# Nanobody swaps against a MADS-box domain-containing protein

Target, a MADS-box domain-containing protein from Chaetothyriales: MPESESRLRIHRQNAKRERTRFYRRKKSLFKSGYDLHKQCHAEVHILIRKNGRSYILSCAEGGKSPFSDQAMVL

Starting nanobody (numbered sequentially, not by an antibody scheme): QVKLEESGGGSVQTGGSLRLTCAASGRTSSIKFMGWFRQAPGKEREFVSGIEWGLGIQGYADSVKGRFTISRDNAKNTVDLQMNSLKPEDTAIYYCAAALDDSHEYLESDFDYWGQGTQVTVSS

This is the structural model for those sequences.
Amino acid sequence: MPESESRLRIHRQNAKRERTRFYRRKKSLFKSGYDLHKQCHAEVHILIRKNGRSYILSCAEGGKSPFSDQAMVL
Amino acid sequence: QVKLEESGGGSVQTGGSLRLTCAASGRTSSIKFMGWFRQAPGKEREFVSGIEWGLGIQGYADSVKGRFTISRDNAKNTVDLQMNSLKPEDTAIYYCAAALDDSHEYLESDFDYWGQGTQVTVSS
Repeated sequence: MPESESRLRIHRQNAKRERTRFYRRKKSLFKSGYDLHKQCHAEVHILIRKNGRSYILSCAEGGKSPFSDQAMVL
Repeated sequence: QVKLEESGGGSVQTGGSLRLTCAASGRTSSIKFMGWFRQAPGKEREFVSGIEWGLGIQGYADSVKGRFTISRDNAKNTVDLQMNSLKPEDTAIYYCAAALDDSHEYLESDFDYWGQGTQVTVSS
């Protein structure tokens, strides 16, 4: 196998690992926030921004996010 | 199998609003995510917004955050995209997509089913 193809394959594997790590940690954080809402009757809102995307969980009566338009654009 | 049907597309002026709906039918119980991608002429298809079926986690591309809102109706198996403050650069064919796997950075390759697309045109 050419050395350049081997290095490209390793880069793709590392990128996949990083995406999987972010997904797992984000899901774990959101699950914990949801559980806090369900078990402790807390209103919970989580905003994560990364790589040009926003990920939002809102646990409240009515389902409405308290994040302002200013918070959404920062 | 899952079938996705988009509706609500059309033409509006800059600053206008549209509401897209995607209705899922068939074997919908295994859907984990539904969302929207769009493709403008001469461009690659890009993620717009999506919603996770379990916890209701919402995702937005930076280009639409604060202007677009995604919501779902589990009873009807529909996902709505409310598009406000529309701009000419929002002009595209909008595609509904559904994923059966919970691995989600909203990559196009993660989605298993696709609708036919609905045209949104925003004039200046």

Nothing here was measured in a lab: structures and outcomes alike are computed predictions.

## G59->K

What is the expected binding outcome of G59->K? Probably much weaker binding. The binder's G59, in CDR2, only grazes S54 on a target strand, and with lysine the mutant has no reliable pose. A long side chain may not fit there. The starting sequence remains the working design, the one to beat.

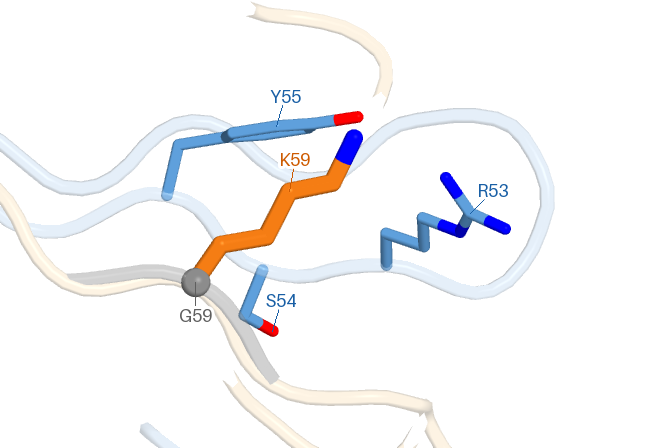
G59->K laid onto the earlier pose, with the old side chain gray, the new one orange, and target R53, S54 and Y55 blue. Each close-up shows one of several predicted models, with close polar atoms joined by dashes; the text goes by what most predictions agree on, which may be fewer bonds.

## L55->V/I57->P/G59->K

True or false: L55->V/I57->P/G59->K strengthens binding. False; predicted binding is far weaker. In CDR2, binder L55 rests on F30, K31 and Y34 of a target helix, and binder I57 on F30. The discarded mutant has no dependable pose. G59->K did that alone, so the other swaps cannot be judged.

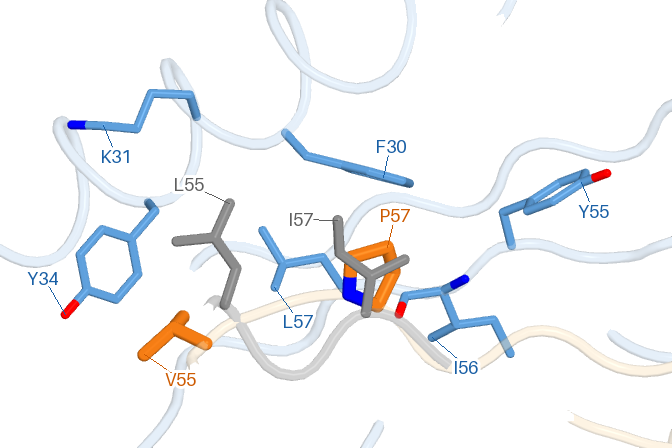
L55->V/I57->P laid onto the earlier pose, near target F30, K31, Y34 and L57.

## I57->V/Q58->M/E105->M

Does I57->V/Q58->M/E105->M affect binding? It doesn't appear to in the prediction. Valine keeps target F30 and adds target L57, while M58 keeps a backbone hydrogen bond to target I56 and packs against it. In CDR3, M105 trades a salt bridge with target R19 for packing on Y23, which binder D102 releases. Gains and losses may cancel, and the working design stays.

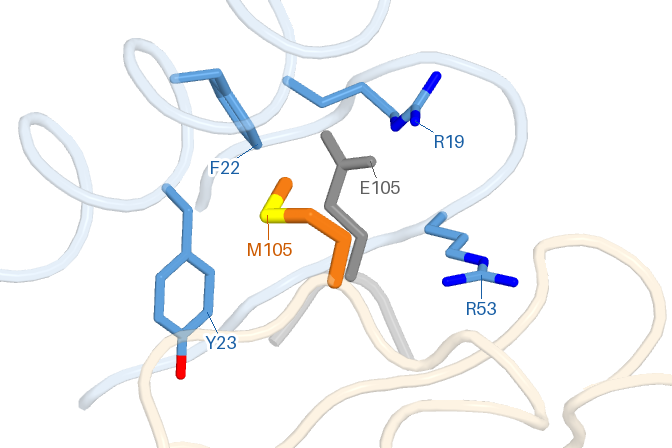
E105->M near target R19, F22, Y23 and R53.

## G59->F

How would G59->F change engagement with the target? It is predicted to weaken it greatly, and is dropped. Like lysine, phenylalanine beside target S54 leaves no reliable pose, suggesting a problem of size more than charge.

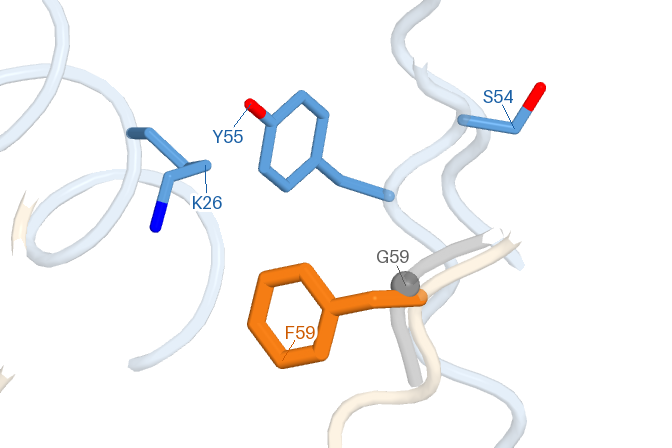
G59->F near target K26, S54 and Y55.

## L55->P/Q58->E/D102->T

What is expected from L55->P/Q58->E/D102->T? Probably diminished binding. Proline loses leucine's hold on target F30, K31 and Y34. E58 keeps the backbone bond to target I56. In CDR3, T102 still touches target Y23 but gives up aspartate's hydrogen bond to it and salt bridge with K27. Either set of losses could matter, and no swap is kept.

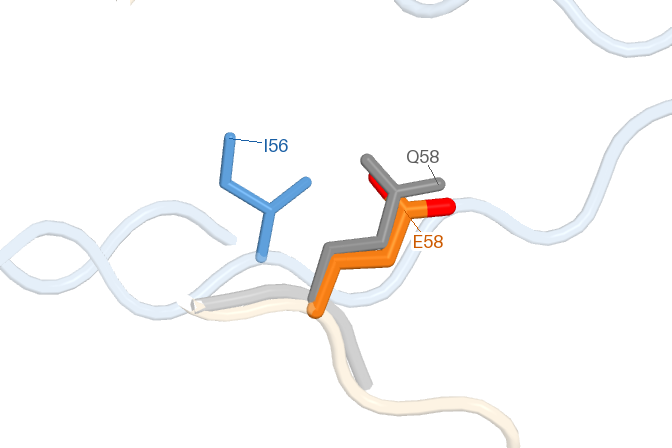
Q58->E beside target I56.

## L55->Y/G56->F/D102->Y

True or false: L55->Y/G56->F/D102->Y strengthens binding. False; predicted binding falls sharply, with no trustworthy pose. Aromatic rings replace the leucine against the target helix, a CDR2 glycine grazing target I56, and the aspartate paired with target K27. Crowding is plausible, but no single swap can be blamed. All are discarded.

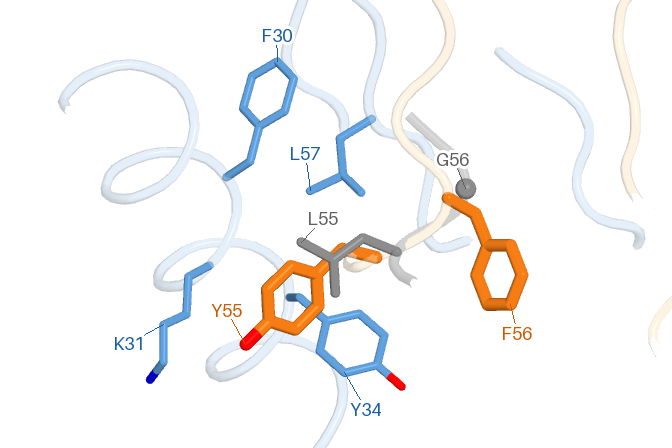
L55->Y/G56->F near target F30, K31, Y34 and L57.

## I57->L

Does I57->L affect binding? It seems to: predicted binding weakens. Isoleucine packs against target F30, whereas leucine yields no reliable pose. The two are equal in size, so branching next to the backbone may be what suits this spot. Isoleucine stays.

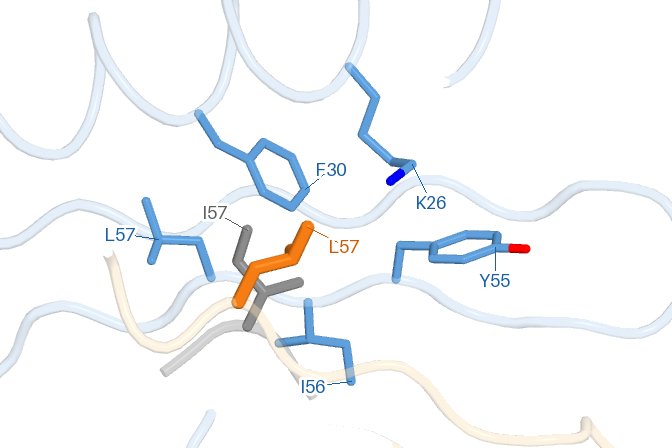
I57->L near target K26, F30, Y55, I56 and L57.

## D102->I

How would D102->I change engagement? It leaves predicted engagement about the same. Isoleucine loses the salt bridge to target K27 and the hydrogen bond to Y23, but still packs on Y23, joined by binder F33. The polar bonds look replaceable, though the swap is not adopted.

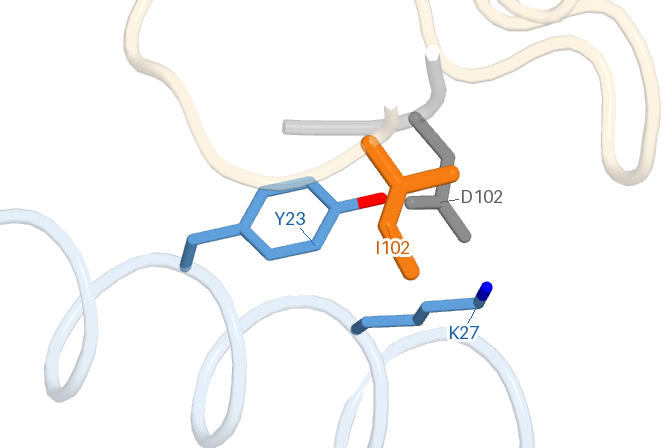
D102->I near target Y23 and K27.

## L55->I/G56->F/Y106->P

What is the expected outcome of L55->I/G56->F/Y106->P? Probably diminished binding. Binder I55 holds target F30 and Y34 but loses K31, and F56 hardly meets the target. Proline at CDR3 position 106 gives up tyrosine's packing on target R53 and Y55. A new salt bridge from binder E52 to target K27 apparently cannot compensate, and the mutant is set aside.

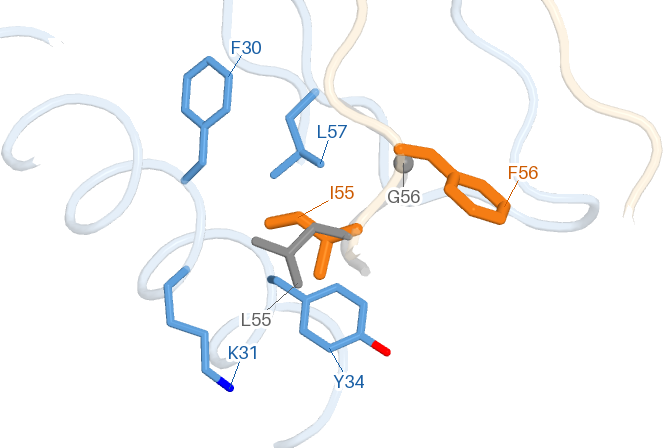
L55->I/G56->F near target F30, K31, Y34 and L57.

## L55->E/D102->E/S103->R

True or false: L55->E/D102->E/S103->R strengthens binding. False; predicted binding gets weaker. Binder E55 and E52 form salt bridges with target K27 as position 102 loses its own, and E102 and R103 contact target Y23. However, position 55 stops packing on target F30 and K31, so a charge may be a poor substitute for leucine. Nothing carries forward.

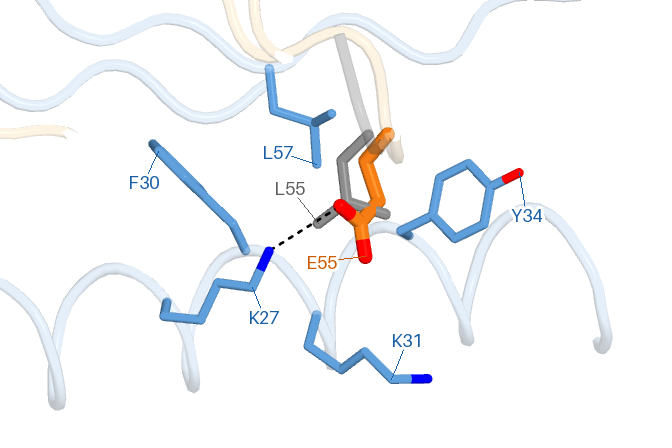
L55->E near target K27, F30, K31, Y34 and L57.

## L55->M

Does L55->M affect binding? It seems to: predicted binding improves. Methionine touches the same target residues as leucine, F30, K31 and Y34, so the contacts do not explain the gain. Its flexible, unbranched chain may settle better against the helix. This mutant becomes the working design.

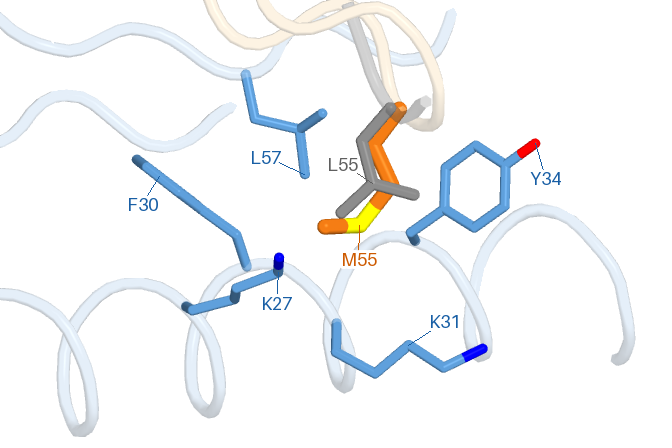
L55->M near target K27, F30, K31, Y34 and L57.

## I57->V/Q58->R/Y106->F

How would I57->V/Q58->R/Y106->F change engagement? It is predicted to strengthen it. R58 keeps the backbone bond to target I56 and adds a salt bridge to target D69, which binder framework residue Y60 now also hydrogen-bonds. Valine preserves packing on target F30 and L57. F106 stays on target Y55 and adds a backbone bond to R53. The D69 contacts are a plausible cause, though no swap is isolated. All three join the working design.

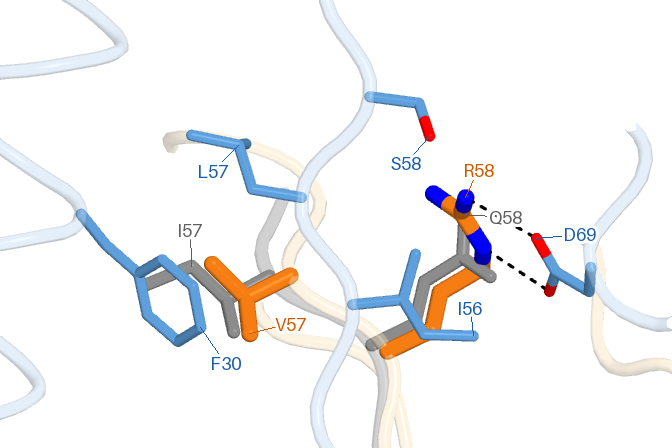
Q58->R/I57->V near target F30, I56, L57, S58 and D69.

## E105->W

What is expected from E105->W? Probably unchanged binding. Tryptophan gives up glutamate's backbone hydrogen bond to target R53 and lies against target K27 and F30 instead. This looks like an even trade, and glutamate stays.

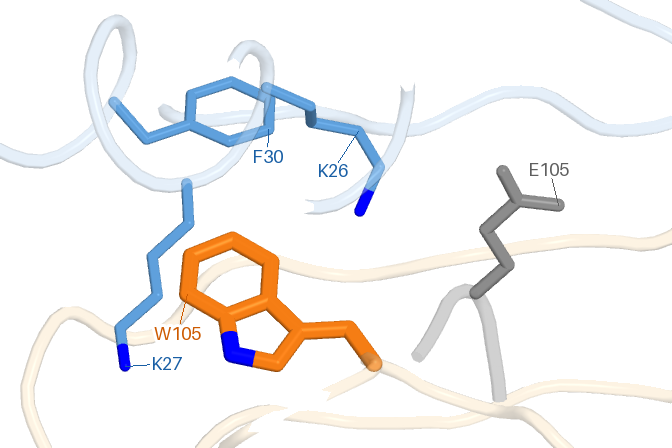
E105->W near target K26, K27 and F30, with the old binder laid onto the new pose.

## G54->F/M55->V/S103->M

True or false: G54->F/M55->V/S103->M strengthens binding. False; predicted binding is much weaker. Binder F54 finds no steady contact where glycine brushed target Y34, and M103, like serine, only skims Y23. Valine keeps target Y34 and gains L57 but loses F30 and K31. The bonds from binder R58 and Y60 to target D69 also vanish, suggesting a wider disturbance. The mutant is dropped.

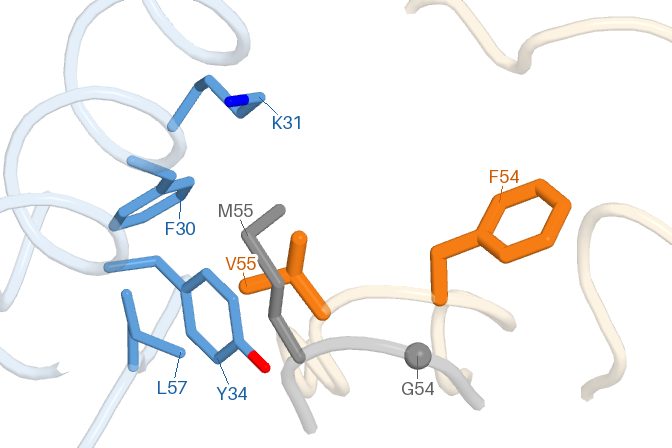
M55->V/G54->F near target F30, K31, Y34 and L57.

## V57->I/E105->D

Does V57->I/E105->D affect binding? It seems to: predicted binding improves. The restored isoleucine touches target F30 and L57 as valine did, though binder M55 slips off F30. Aspartate keeps the backbone bond to target R53, packs on Y23 and forms a salt bridge with K26. The shorter acid may position its charge better, but the swaps share the credit. Both enter the working design.

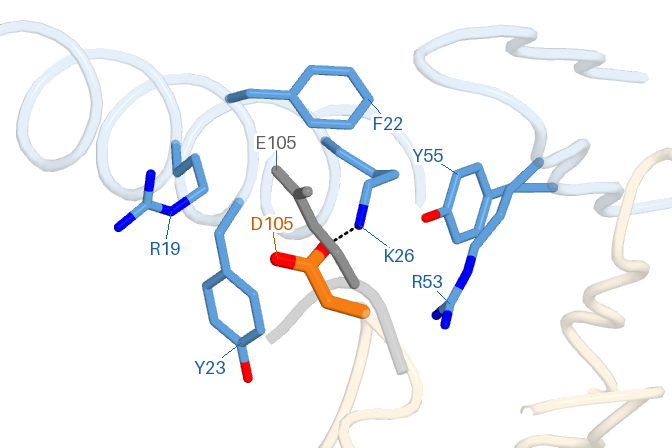
E105->D near target R19, F22, Y23, K26, R53 and Y55.

## G56->N/R58->W

How would G56->N/R58->W change engagement? It is predicted to weaken it greatly. N56 adds a backbone bond to target S58, and tryptophan packs on target I56, S58 and S65. But the salt bridge to target D69 is gone, and binder H104 releases target K26 and K27. The new contacts apparently cannot replace these, and neither swap is kept.

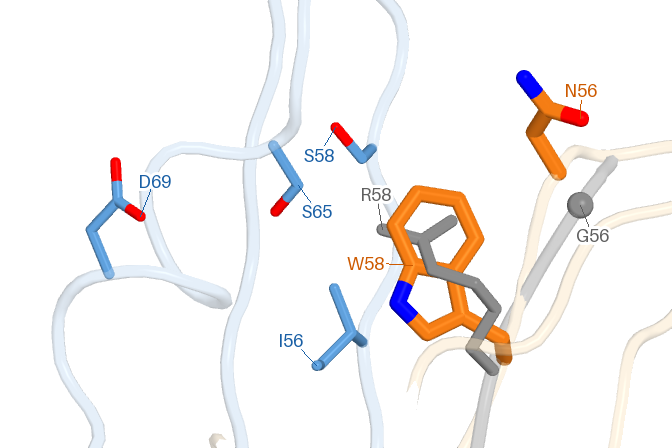
R58->W/G56->N near target I56, S58, S65 and D69.

## G59->L

What is the expected outcome of G59->L? Probably diminished binding. Leucine gains packing on target Y55, but binder H104 loses target K26 and K27, and binder D105 loses Y23. Bulk here may push CDR3 away from the helix. Glycine stays, as it did against lysine and phenylalanine.

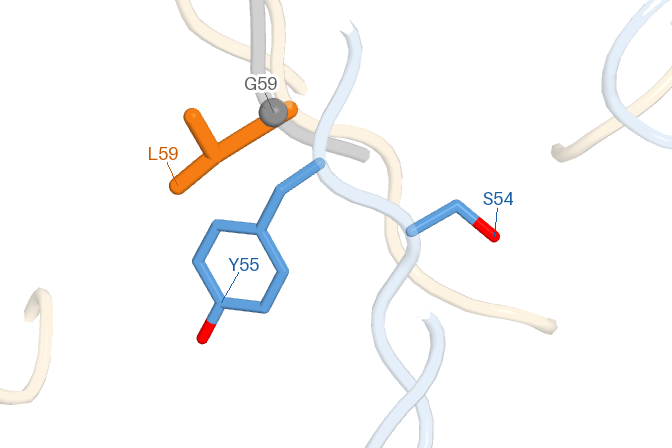
G59->L near target S54 and Y55.

## M55->I/R58->K/D105->E

True or false: M55->I/R58->K/D105->E strengthens binding. False; predicted binding weakens. Lysine preserves the salt bridge to target D69. Isoleucine exchanges target K31 for F30 and L57. Glutamate reaches target F22 and Y55 but loses Y23 and the K26 salt bridge, one plausible cost among these modest chemical changes. The working design stands.

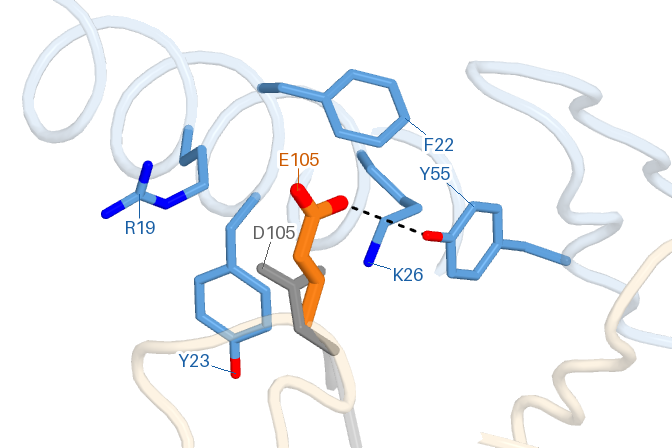
D105->E near target R19, F22, Y23, K26 and Y55.

## I57->F/S103->V

Does I57->F/S103->V affect binding? It seems to: predicted binding weakens sharply. Phenylalanine keeps isoleucine's contacts with target F30 and L57, and V103, like serine, scarcely reaches Y23. Yet binder H104 loses target K26 and K27, and D105 loses Y23. Either swap could be displacing CDR3, and both are discarded.

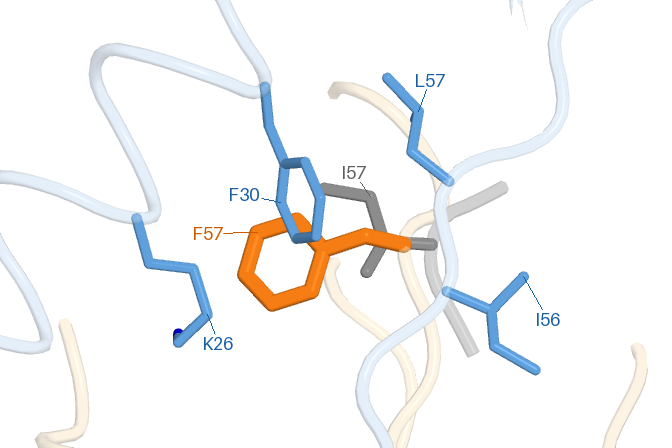
I57->F near target K26, F30, I56 and L57.

## L55->M/Q58->R/E105->D/Y106->F

The best design overall carries these four swaps. It is predicted to bind far better than the start, with moderate confidence in the modelled interface.

Final nanobody: QVKLEESGGGSVQTGGSLRLTCAASGRTSSIKFMGWFRQAPGKEREFVSGIEWGMGIRGYADSVKGRFTISRDNAKNTVDLQMNSLKPEDTAIYYCAAALDDSHDFLESDFDYWGQGTQVTVSS

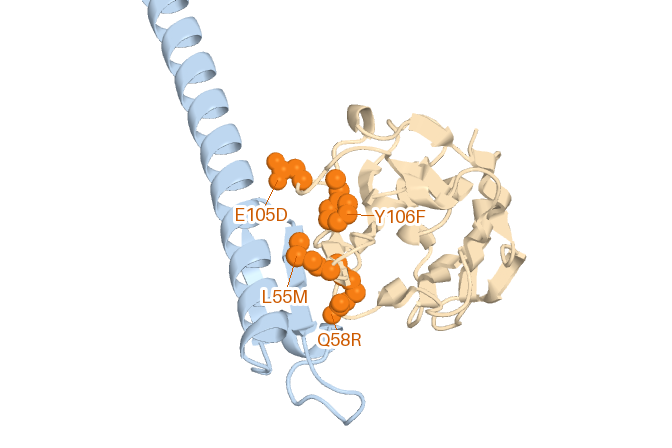
The final complex, with the target pale blue, the binder pale orange, and side chains that differ from the start as orange spheres.

## What this target wants

The predictions favor a binder that pairs its backbone with the target's strand, with binder positions 58, 60 and 62 bonding to target I56, S54 and G52.

In CDR2, they favor methionine at 55 against target K31 and Y34, and isoleucine or valine at 57 against target F30 and L57. Arginine at 58, alongside binder Y60, suits target D69.

In CDR3, they favor aspartate at 105 facing target K26, an aromatic ring at 106 on target Y55, and H104 kept against the helix. Position 102 accepts aspartate or isoleucine.

They disfavor bulky side chains at 59 and leucine at 57. Replacing G54, G56 or S103, or putting proline at 55, 57 or 106, also accompanies weaker predicted binding, though only in combined mutants. A new contact is no guarantee of a predicted gain, so check what the rest of the interface loses.